# Side-chain replacements in a minibinder against glutathione S-transferase U8

The target is glutathione S-transferase U8 from Arabidopsis thaliana.

Target sequence: MNQEEHVKLLGLWGSPFSKRVEMVLKLKGIPYEYIEEDVYGNRSPMLLKYNPIHKKVPVLIHNGRSIAESLVIVEYIEDTWKTTHTILPQDPYERAMARFWAKYVDEKVMLAVKKACWGPESEREKEVKEAYEGLKCLEKELGDKLFFGGETIGFVDIAADFIGYWLGIFQEASGVTIMTAEEFPKLQRWSEDFVGNNFIKEVLPPKEKLVAVLKAMFGSVTSN

Starting minibinder sequence: MEKSKKDFINYLALIFLENNVPKDKEEVFEKVIEYDDSEEALEYVKEYLSELISIEQIEVYEEGLRKAIKKLLEDK

A model of the two together, with the target as the first chain:
């Protein structure tokens, strides 16, 4: 009889991708050991052992076996621990659409936001517009629902954690404004409900520290 | 050199944090300072990054890398 499972997570404290995994583990009540990797230092022997192909975080280690890629890990957790809090719908079409929107967040919205915040000033107006349009598509998908998952936090909500918490931090650190409560009232209300959830807020990184770190990293190249 | 090295390392750290690649940056720094021409150093860094992140991601950071490398080589 096994009374406990041993779950380890290699992550970066300020990464929305590592936090996707922590959020799902918390929502499902799964105990885990968190192991911080140092972005300034050498990759740990553990990281090289458990993700030798990409050498990136997050990496989930479950019963000595590793899984990489944050949303792949989230689906593994969903399939492995059948709790009352489900994050992916049962219907095949709804599951496919959840994966579509998660991919949209990563490949369209997050890229446009990064280009707007960190990219060339000459392209900023264009990239702000691209990020704005991507956020409008997500706000339309959210509609009048409490969460993208409906009444509870689901797969798309977890994938969009960047928008829920990091977007405001990116805007403060870069001085670039994309999302405002006046123009995105439904996403703003969603963000407040998402980050206010007791399990989500347990794993969110300190906002002020993350702003300071990003300002230091980005500010290194903005002075003349 | 201390400030320009710190600035370059911090900018690489931004790239690596956002792309989830915890990786030592000293090796990249040591190679970059061997160059005399900042555009050749930039192409080296872009080639190095191309094994870690997509070309679209590299484009996000190219201008910042150019500025950081230019300052670094001016200081040596």

Every structure and binding outcome described here comes from computational prediction, not from measurement.

## Design 1: K23→P

Replacing the binder's loop residue K23 with proline leaves predicted affinity about the same. The lysine lies against target R43, an uneasy pairing of positive charges. Proline rests on target V39 instead, and binder D24 forms a salt bridge with R43, but the first helix loses hydrogen bonds to target Y40 and S220. These changes may cancel. The starting sequence remains the template, the best design so far and the basis for the next replacement.

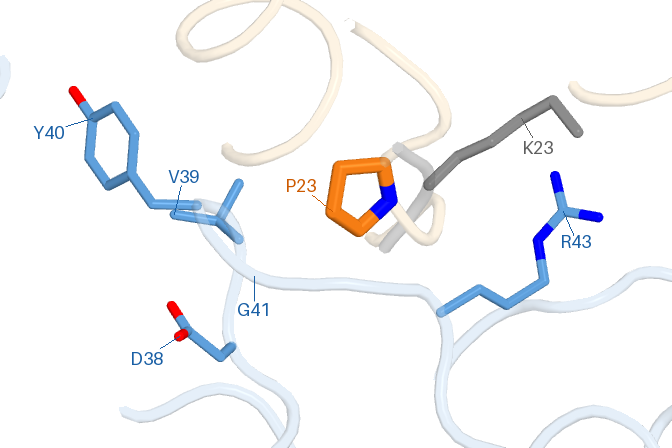
K23→P near target V39, Y40 and R43, with the old side chain in gray, the new one in orange and target residues in blue. Only one of the repeated predictions is pictured each time, with dashes for its possible hydrogen bonds; the text counts only contacts that most of the models share.

## Design 2: E18→W

Tryptophan in place of E18, in the binder's first helix, is predicted to weaken binding. The glutamate fits against target K114, W118 and F170 and makes a hydrogen bond to W118. The indole may be too bulky for this space, but the design has no reliably modelled pose in which to check that idea. The template keeps E18.

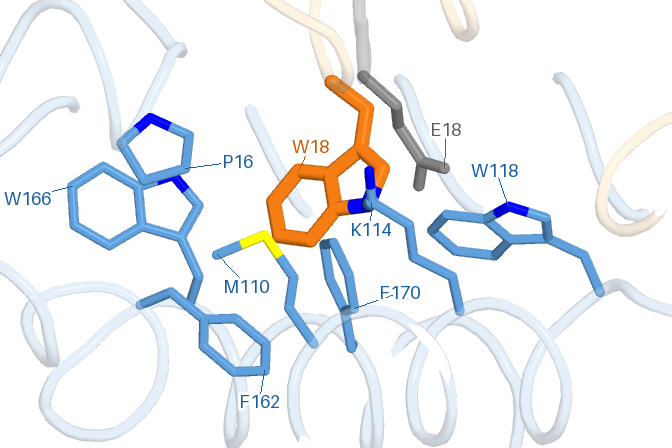
E18→W among target residues including K114, W118, W166 and F170.

## Design 3: K23→I

With isoleucine at loop position 23, the binder ranks far worse than the template. The replacement removes the positive charge beside target R43, as proline does, so loss of charge alone is an unlikely cause. A β-branched side chain may suit this loop poorly, although the predicted placement is too uncertain to show how. K23 stays.

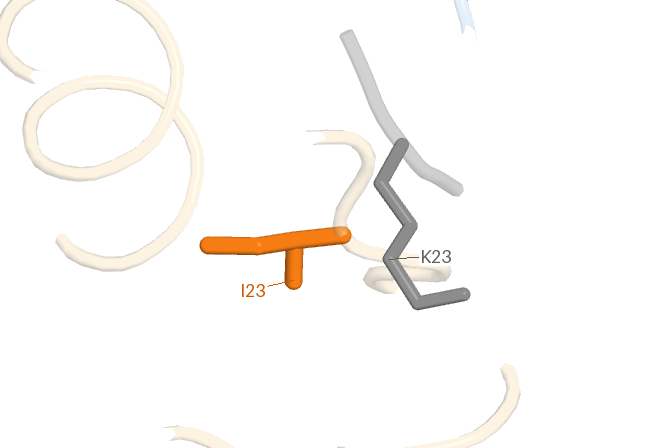
K23→I, with the old binder laid onto the new pose and no target residue near enough to be drawn.

## Design 4: L14→F

Exchanging L14 in the first helix for phenylalanine is predicted to strengthen binding. Leucine touches target M217 and F218. The ring keeps both partners and also reaches target W118 and L214, while binder V60 gains contact with W118. A larger, flat, nonpolar side chain appears to fill this hydrophobic patch more completely, outweighing some packing lost by its neighbours in the helix. This design becomes the template.

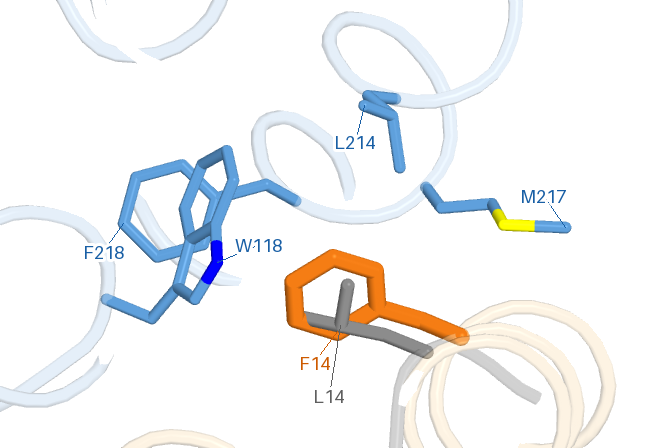
L14→F with target W118, L214, M217 and F218.

## Design 5: F14→Y

Predicted affinity falls sharply when binder F14 becomes tyrosine. The only addition is a hydroxyl at the tip of a ring that, in the template, sits among target W118, L214, M217 and F218. Burying a polar group there could cost desolvation energy or cause crowding, but no dependable pose emerges to support either explanation. F14 is retained.

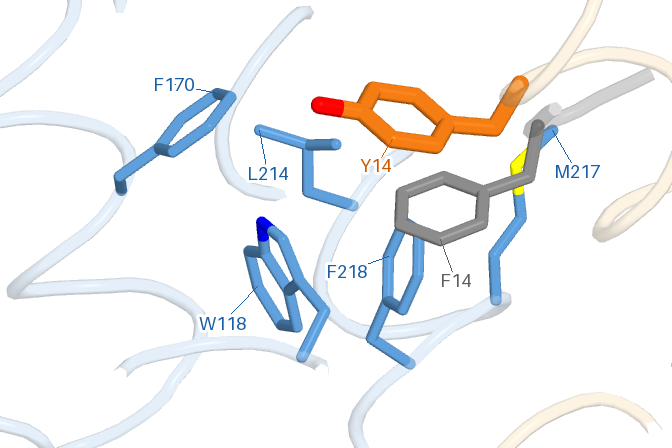
F14→Y with target W118, F170, L214, M217 and F218.

## Design 6: P22→V

Valine at the binder's loop position 22 outperforms proline in silico. It preserves the contacts with target E37, L47 and V57, adds target L12, and forms a main-chain hydrogen bond with target K55. Binder K23 also settles against K55 and no longer holds its charge close to target R43.

Unlike proline, valine has a backbone NH and no ring restricting its main chain, which plausibly lets the loop pair with the target's backbone. V22 is carried forward in the new template.

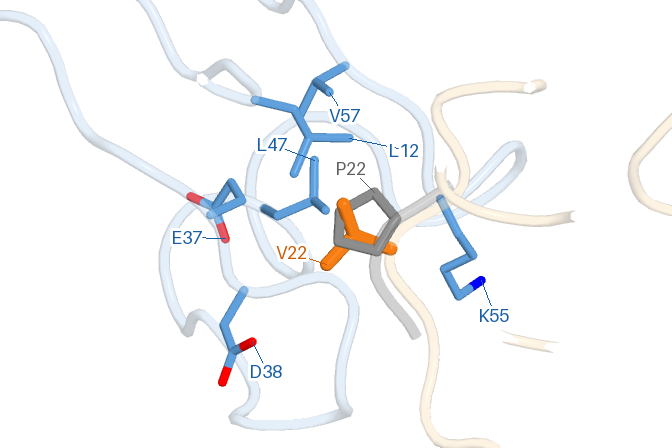
P22→V beside target L12, E37, L47, K55 and V57.

## Design 7: K23→A

Trimming binder K23 to alanine makes no appreciable difference to the ranking. The lysine's contact with target K55 disappears, and the methyl group only grazes target R43, which binder V22 now touches. The long side chain at this loop position therefore seems dispensable. The template is unchanged.

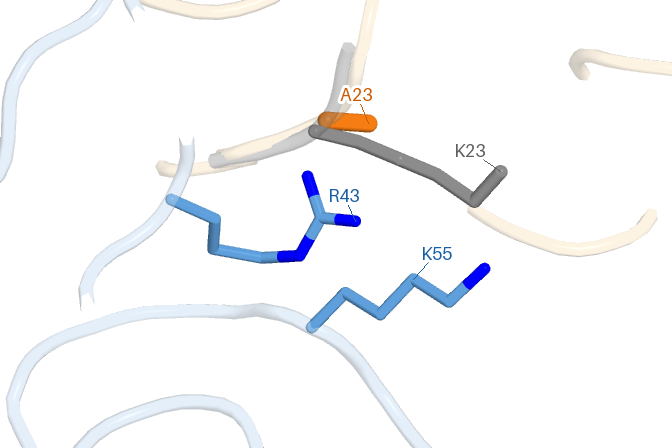
K23→A with target R43 and K55.

## Design 8: N20→S

Serine in place of the binder's loop residue N20 brings a predicted gain. Both residues hydrogen-bond to target S15, lie against target V57 and pair with its backbone. Serine gives up asparagine's contact with target F17 and adds nothing new, so the contacts alone do not explain the gain. Perhaps the shorter side chain makes the same bonds with less crowding. The template now carries F14, S20 and V22.

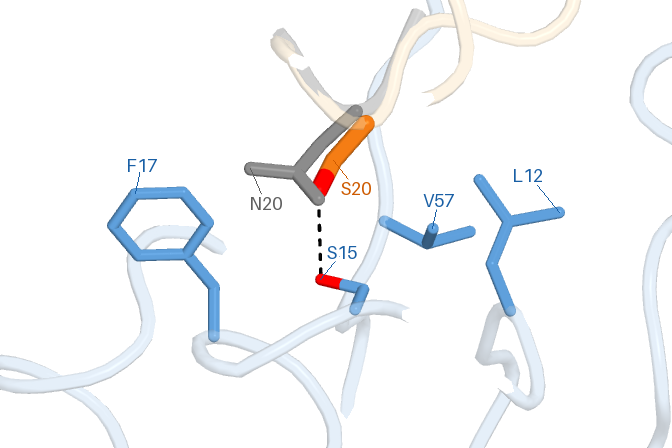
N20→S with target L12, S15, F17 and V57.

## Design 9: K25→Y

Placing tyrosine at position 25, in the binder's second helix, lowers predicted affinity. Lysine hydrogen-bonds to the backbone of target V39 and lies along target Y40. Tyrosine still touches Y40 but bonds to that residue's backbone instead. Elsewhere, binder K23 parts from target K55 and binder E63 from target P120. Despite some new packing by the first helix, accommodating the ring may shift the binder unfavorably. The template keeps K25.

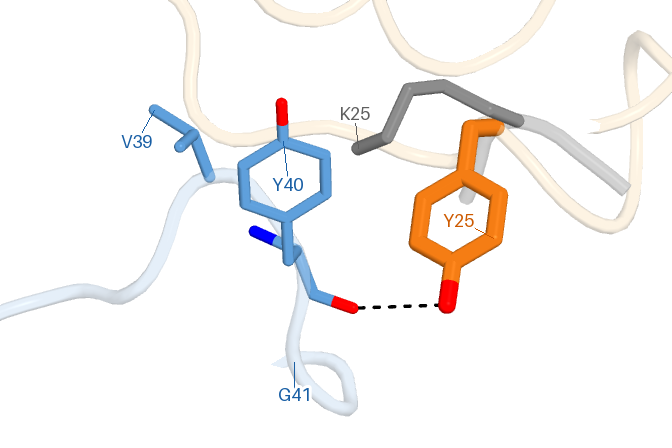
K25→Y beside target V39, Y40 and G41.

## Design 10: A68→Y

The design with tyrosine for A68, in the fourth helix, underperforms in silico. Alanine scarcely reaches target V221, whereas tyrosine rests on target S220 and V221 and hydrogen-bonds to their backbone. However, binder F14 loses target L214, binder D7 loses its packing against S220, and binder N10 loses its hydrogen bond to target Y40. The added contacts at the rim seem to come at the expense of the first helix's fit. A68 is kept.

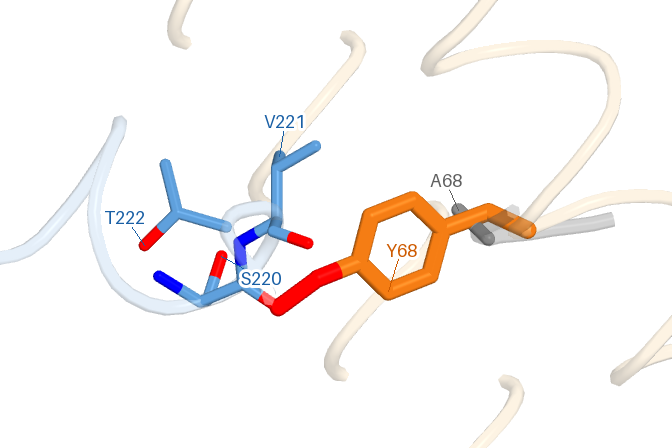
A68→Y with target S220, V221 and T222.

## Design 11: I53→W

A large predicted loss follows the replacement of I53, in the loop before the binder's fourth helix, with tryptophan. Neither side chain does more than brush target K56. The differences lie nearby: binder L52 loses its backbone hydrogen bond to K56 and binder V22 leaves target E37, although binder E56 gains a salt bridge with target K115. The effect is probably indirect, with the bulky ring disturbing the binder's own packing. I53 remains.

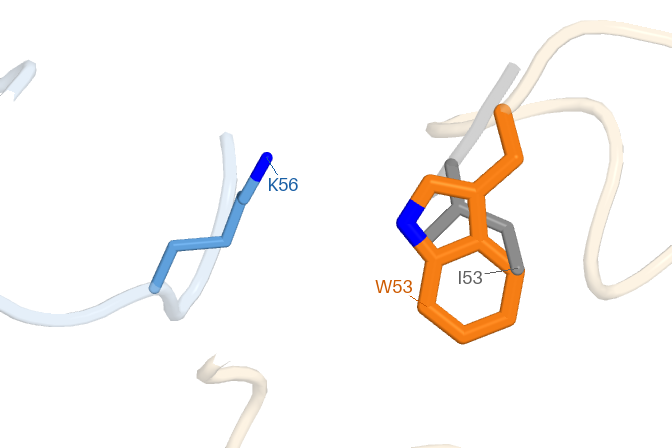
I53→W near target K56.

## Design 12: Y11→L

Changing Y11 in the first helix to leucine is predicted to weaken binding greatly. Both residues contact target V221, so the local contact does not account for the result. Further away, binder N10 loses its hydrogen bond to target Y40, and binder E18 and V22 lose packing against target W118 and L12, respectively. New hydrogen bonds from binder K67 to the target's backbone apparently do not compensate. The aromatic ring may help position the helix, and the template retains it.

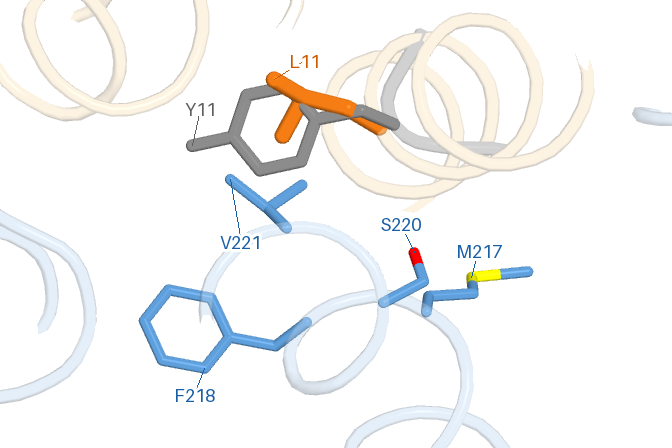
Y11→L with target M217, F218, S220 and V221.

## Design 13: V22→P

Returning binder position 22 to proline gives a design that ranks far worse. Proline still touches target E37 and L47, but it loses target L12 and V57 and the main-chain hydrogen bond with target K55. This supports the inference that backbone pairing matters here. The loss is larger than the gain in design 6, possibly because the loop depends more on V22 once position 20 is serine. V22 stays.

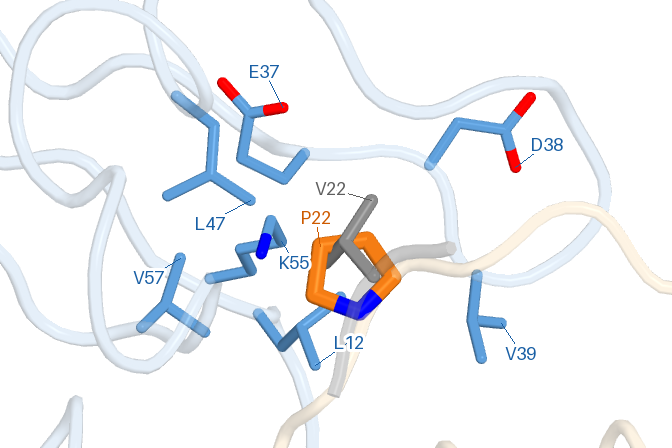
V22→P beside target L12, E37, L47, K55 and V57.

## Design 14: S20→T

Predicted affinity falls when binder S20 becomes threonine. The loop still pairs with the backbone of target V57, and the extra methyl group comes with renewed contact to target F17. The hydroxyl, however, now bonds to the V57 backbone instead of target S15, and binder V22 loses target L12. Asparagine and threonine both touch F17 and both rank below serine, which suggests a tight site best served by a very small polar residue. S20 is retained.

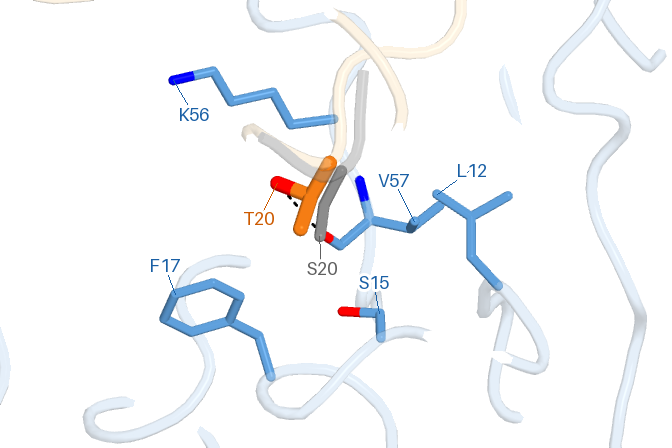
S20→T with target L12, S15, F17, K56 and V57.

## Design 15: F14→S

Serine at binder position 14 underperforms phenylalanine by a wide margin in silico. It touches target M217 and hydrogen-bonds to the backbone of target V213, but leaves target W118, L214 and F218. Binder N10 and A13 also lose hold of target Y40, suggesting that the first helix shifts. A hydrogen bond appears to be poor compensation for uncovering the hydrophobic patch. The template keeps F14.

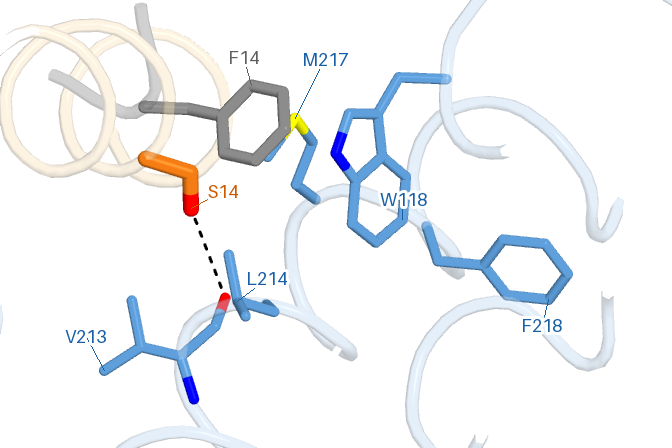
F14→S with target W118, V213, L214, M217 and F218.

## Design 16: E18→L

With leucine replacing E18 in the first helix, predicted binding is essentially unchanged. Leucine maintains the packing against target W118 and F170 and the backbone hydrogen bond to target K114. The side-chain bond to W118 is lost, while binder Q57 gains a hydrogen bond to K114. Taken with the tryptophan result, this suggests that size matters more than charge at position 18. E18 remains in the template.

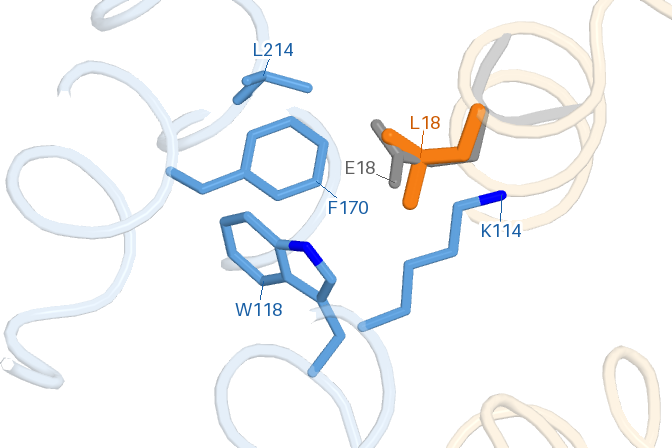
E18→L with target K114, W118, F170 and L214.

## Design 17: E56→V

Valine for E56, in the binder's fourth helix, ranks about level with the template. Either side chain leans on target L111. Binder Q57 gains a hydrogen bond to target K114, while some packing is lost elsewhere, including that of binder V60 against target W118. A more hydrophobic partner for L111 seems to offer no net advantage, and the replacement is not adopted.

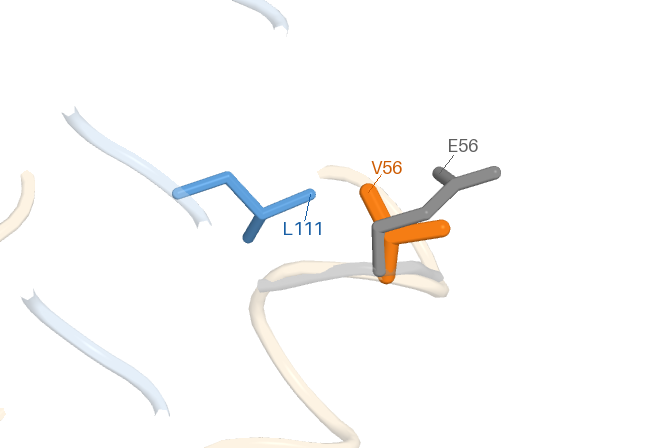
E56→V beside target L111.

## Design 18: K25→P

Predicted affinity holds roughly steady when binder K25 becomes proline. The lysine's hydrogen bond to the backbone of target V39 goes, and proline only skims V39 and Y40. Binder I9, F16 and D24 gain contacts along that same target loop, perhaps offsetting losses here and elsewhere. Proline is also generally well tolerated at the start of a helix, where this residue sits. The template stays as it is.

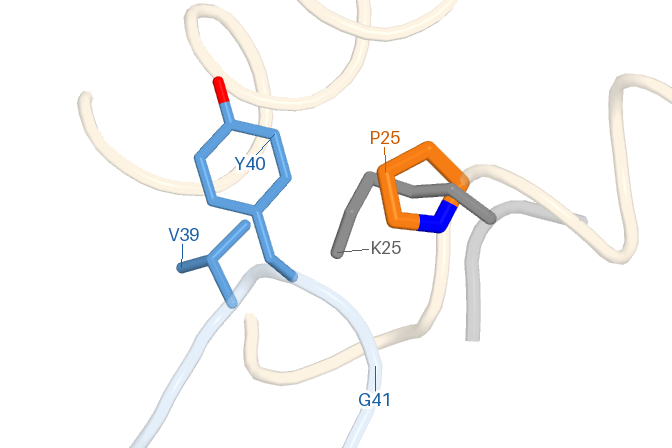
K25→P beside target V39, Y40 and G41.

## The final design: L14→F/N20→S/P22→V

The best design overall is design 8, which combines the three retained replacements. It ranks far better than the starting binder, and its interface is predicted with confidence.

Final sequence: MEKSKKDFINYLAFIFLENSVVKDKEEVFEKVIEYDDSEEALEYVKEYLSELISIEQIEVYEEGLRKAIKKLLEDK

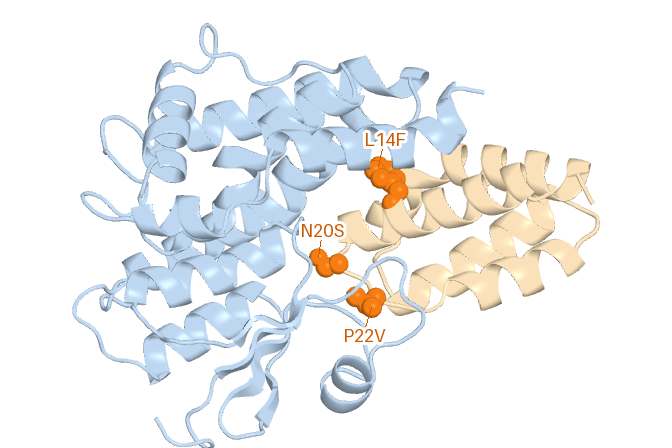
The whole final complex, with the target in pale blue, the binder in pale orange and the side chains of L14→F/N20→S/P22→V as orange spheres.

## What this target wants from a binder

The predictions favor a binder anchored in two regions. In the first, a helix covers the target's hydrophobic surface at W118, F170, L214, M217 and F218. Binder position 14 does best with phenylalanine: leucine reaches less of the surface, and tyrosine and serine both bring large predicted losses. Position 18 accepts a medium-sized side chain, glutamate or leucine, but fares worse with tryptophan. Position 11 strongly prefers tyrosine to leucine.

In the second region, a binder loop pairs with the backbone of target K55 and V57. The predictions favor serine at position 20, small and able to hydrogen-bond to target S15. At position 22 they favor valine over proline, probably because it offers both a free backbone NH and nonpolar packing against target L12, L47 and V57.

Peripheral binder positions allow more choice. Alanine or proline at 23, proline at 25 and valine at 56 each leave predicted binding about the same, although isoleucine at 23 is strongly disfavored. The predictions also argue against large aromatic residues at 25, 53 and 68, where each one tried creates new contacts but displaces existing ones and lowers the ranking.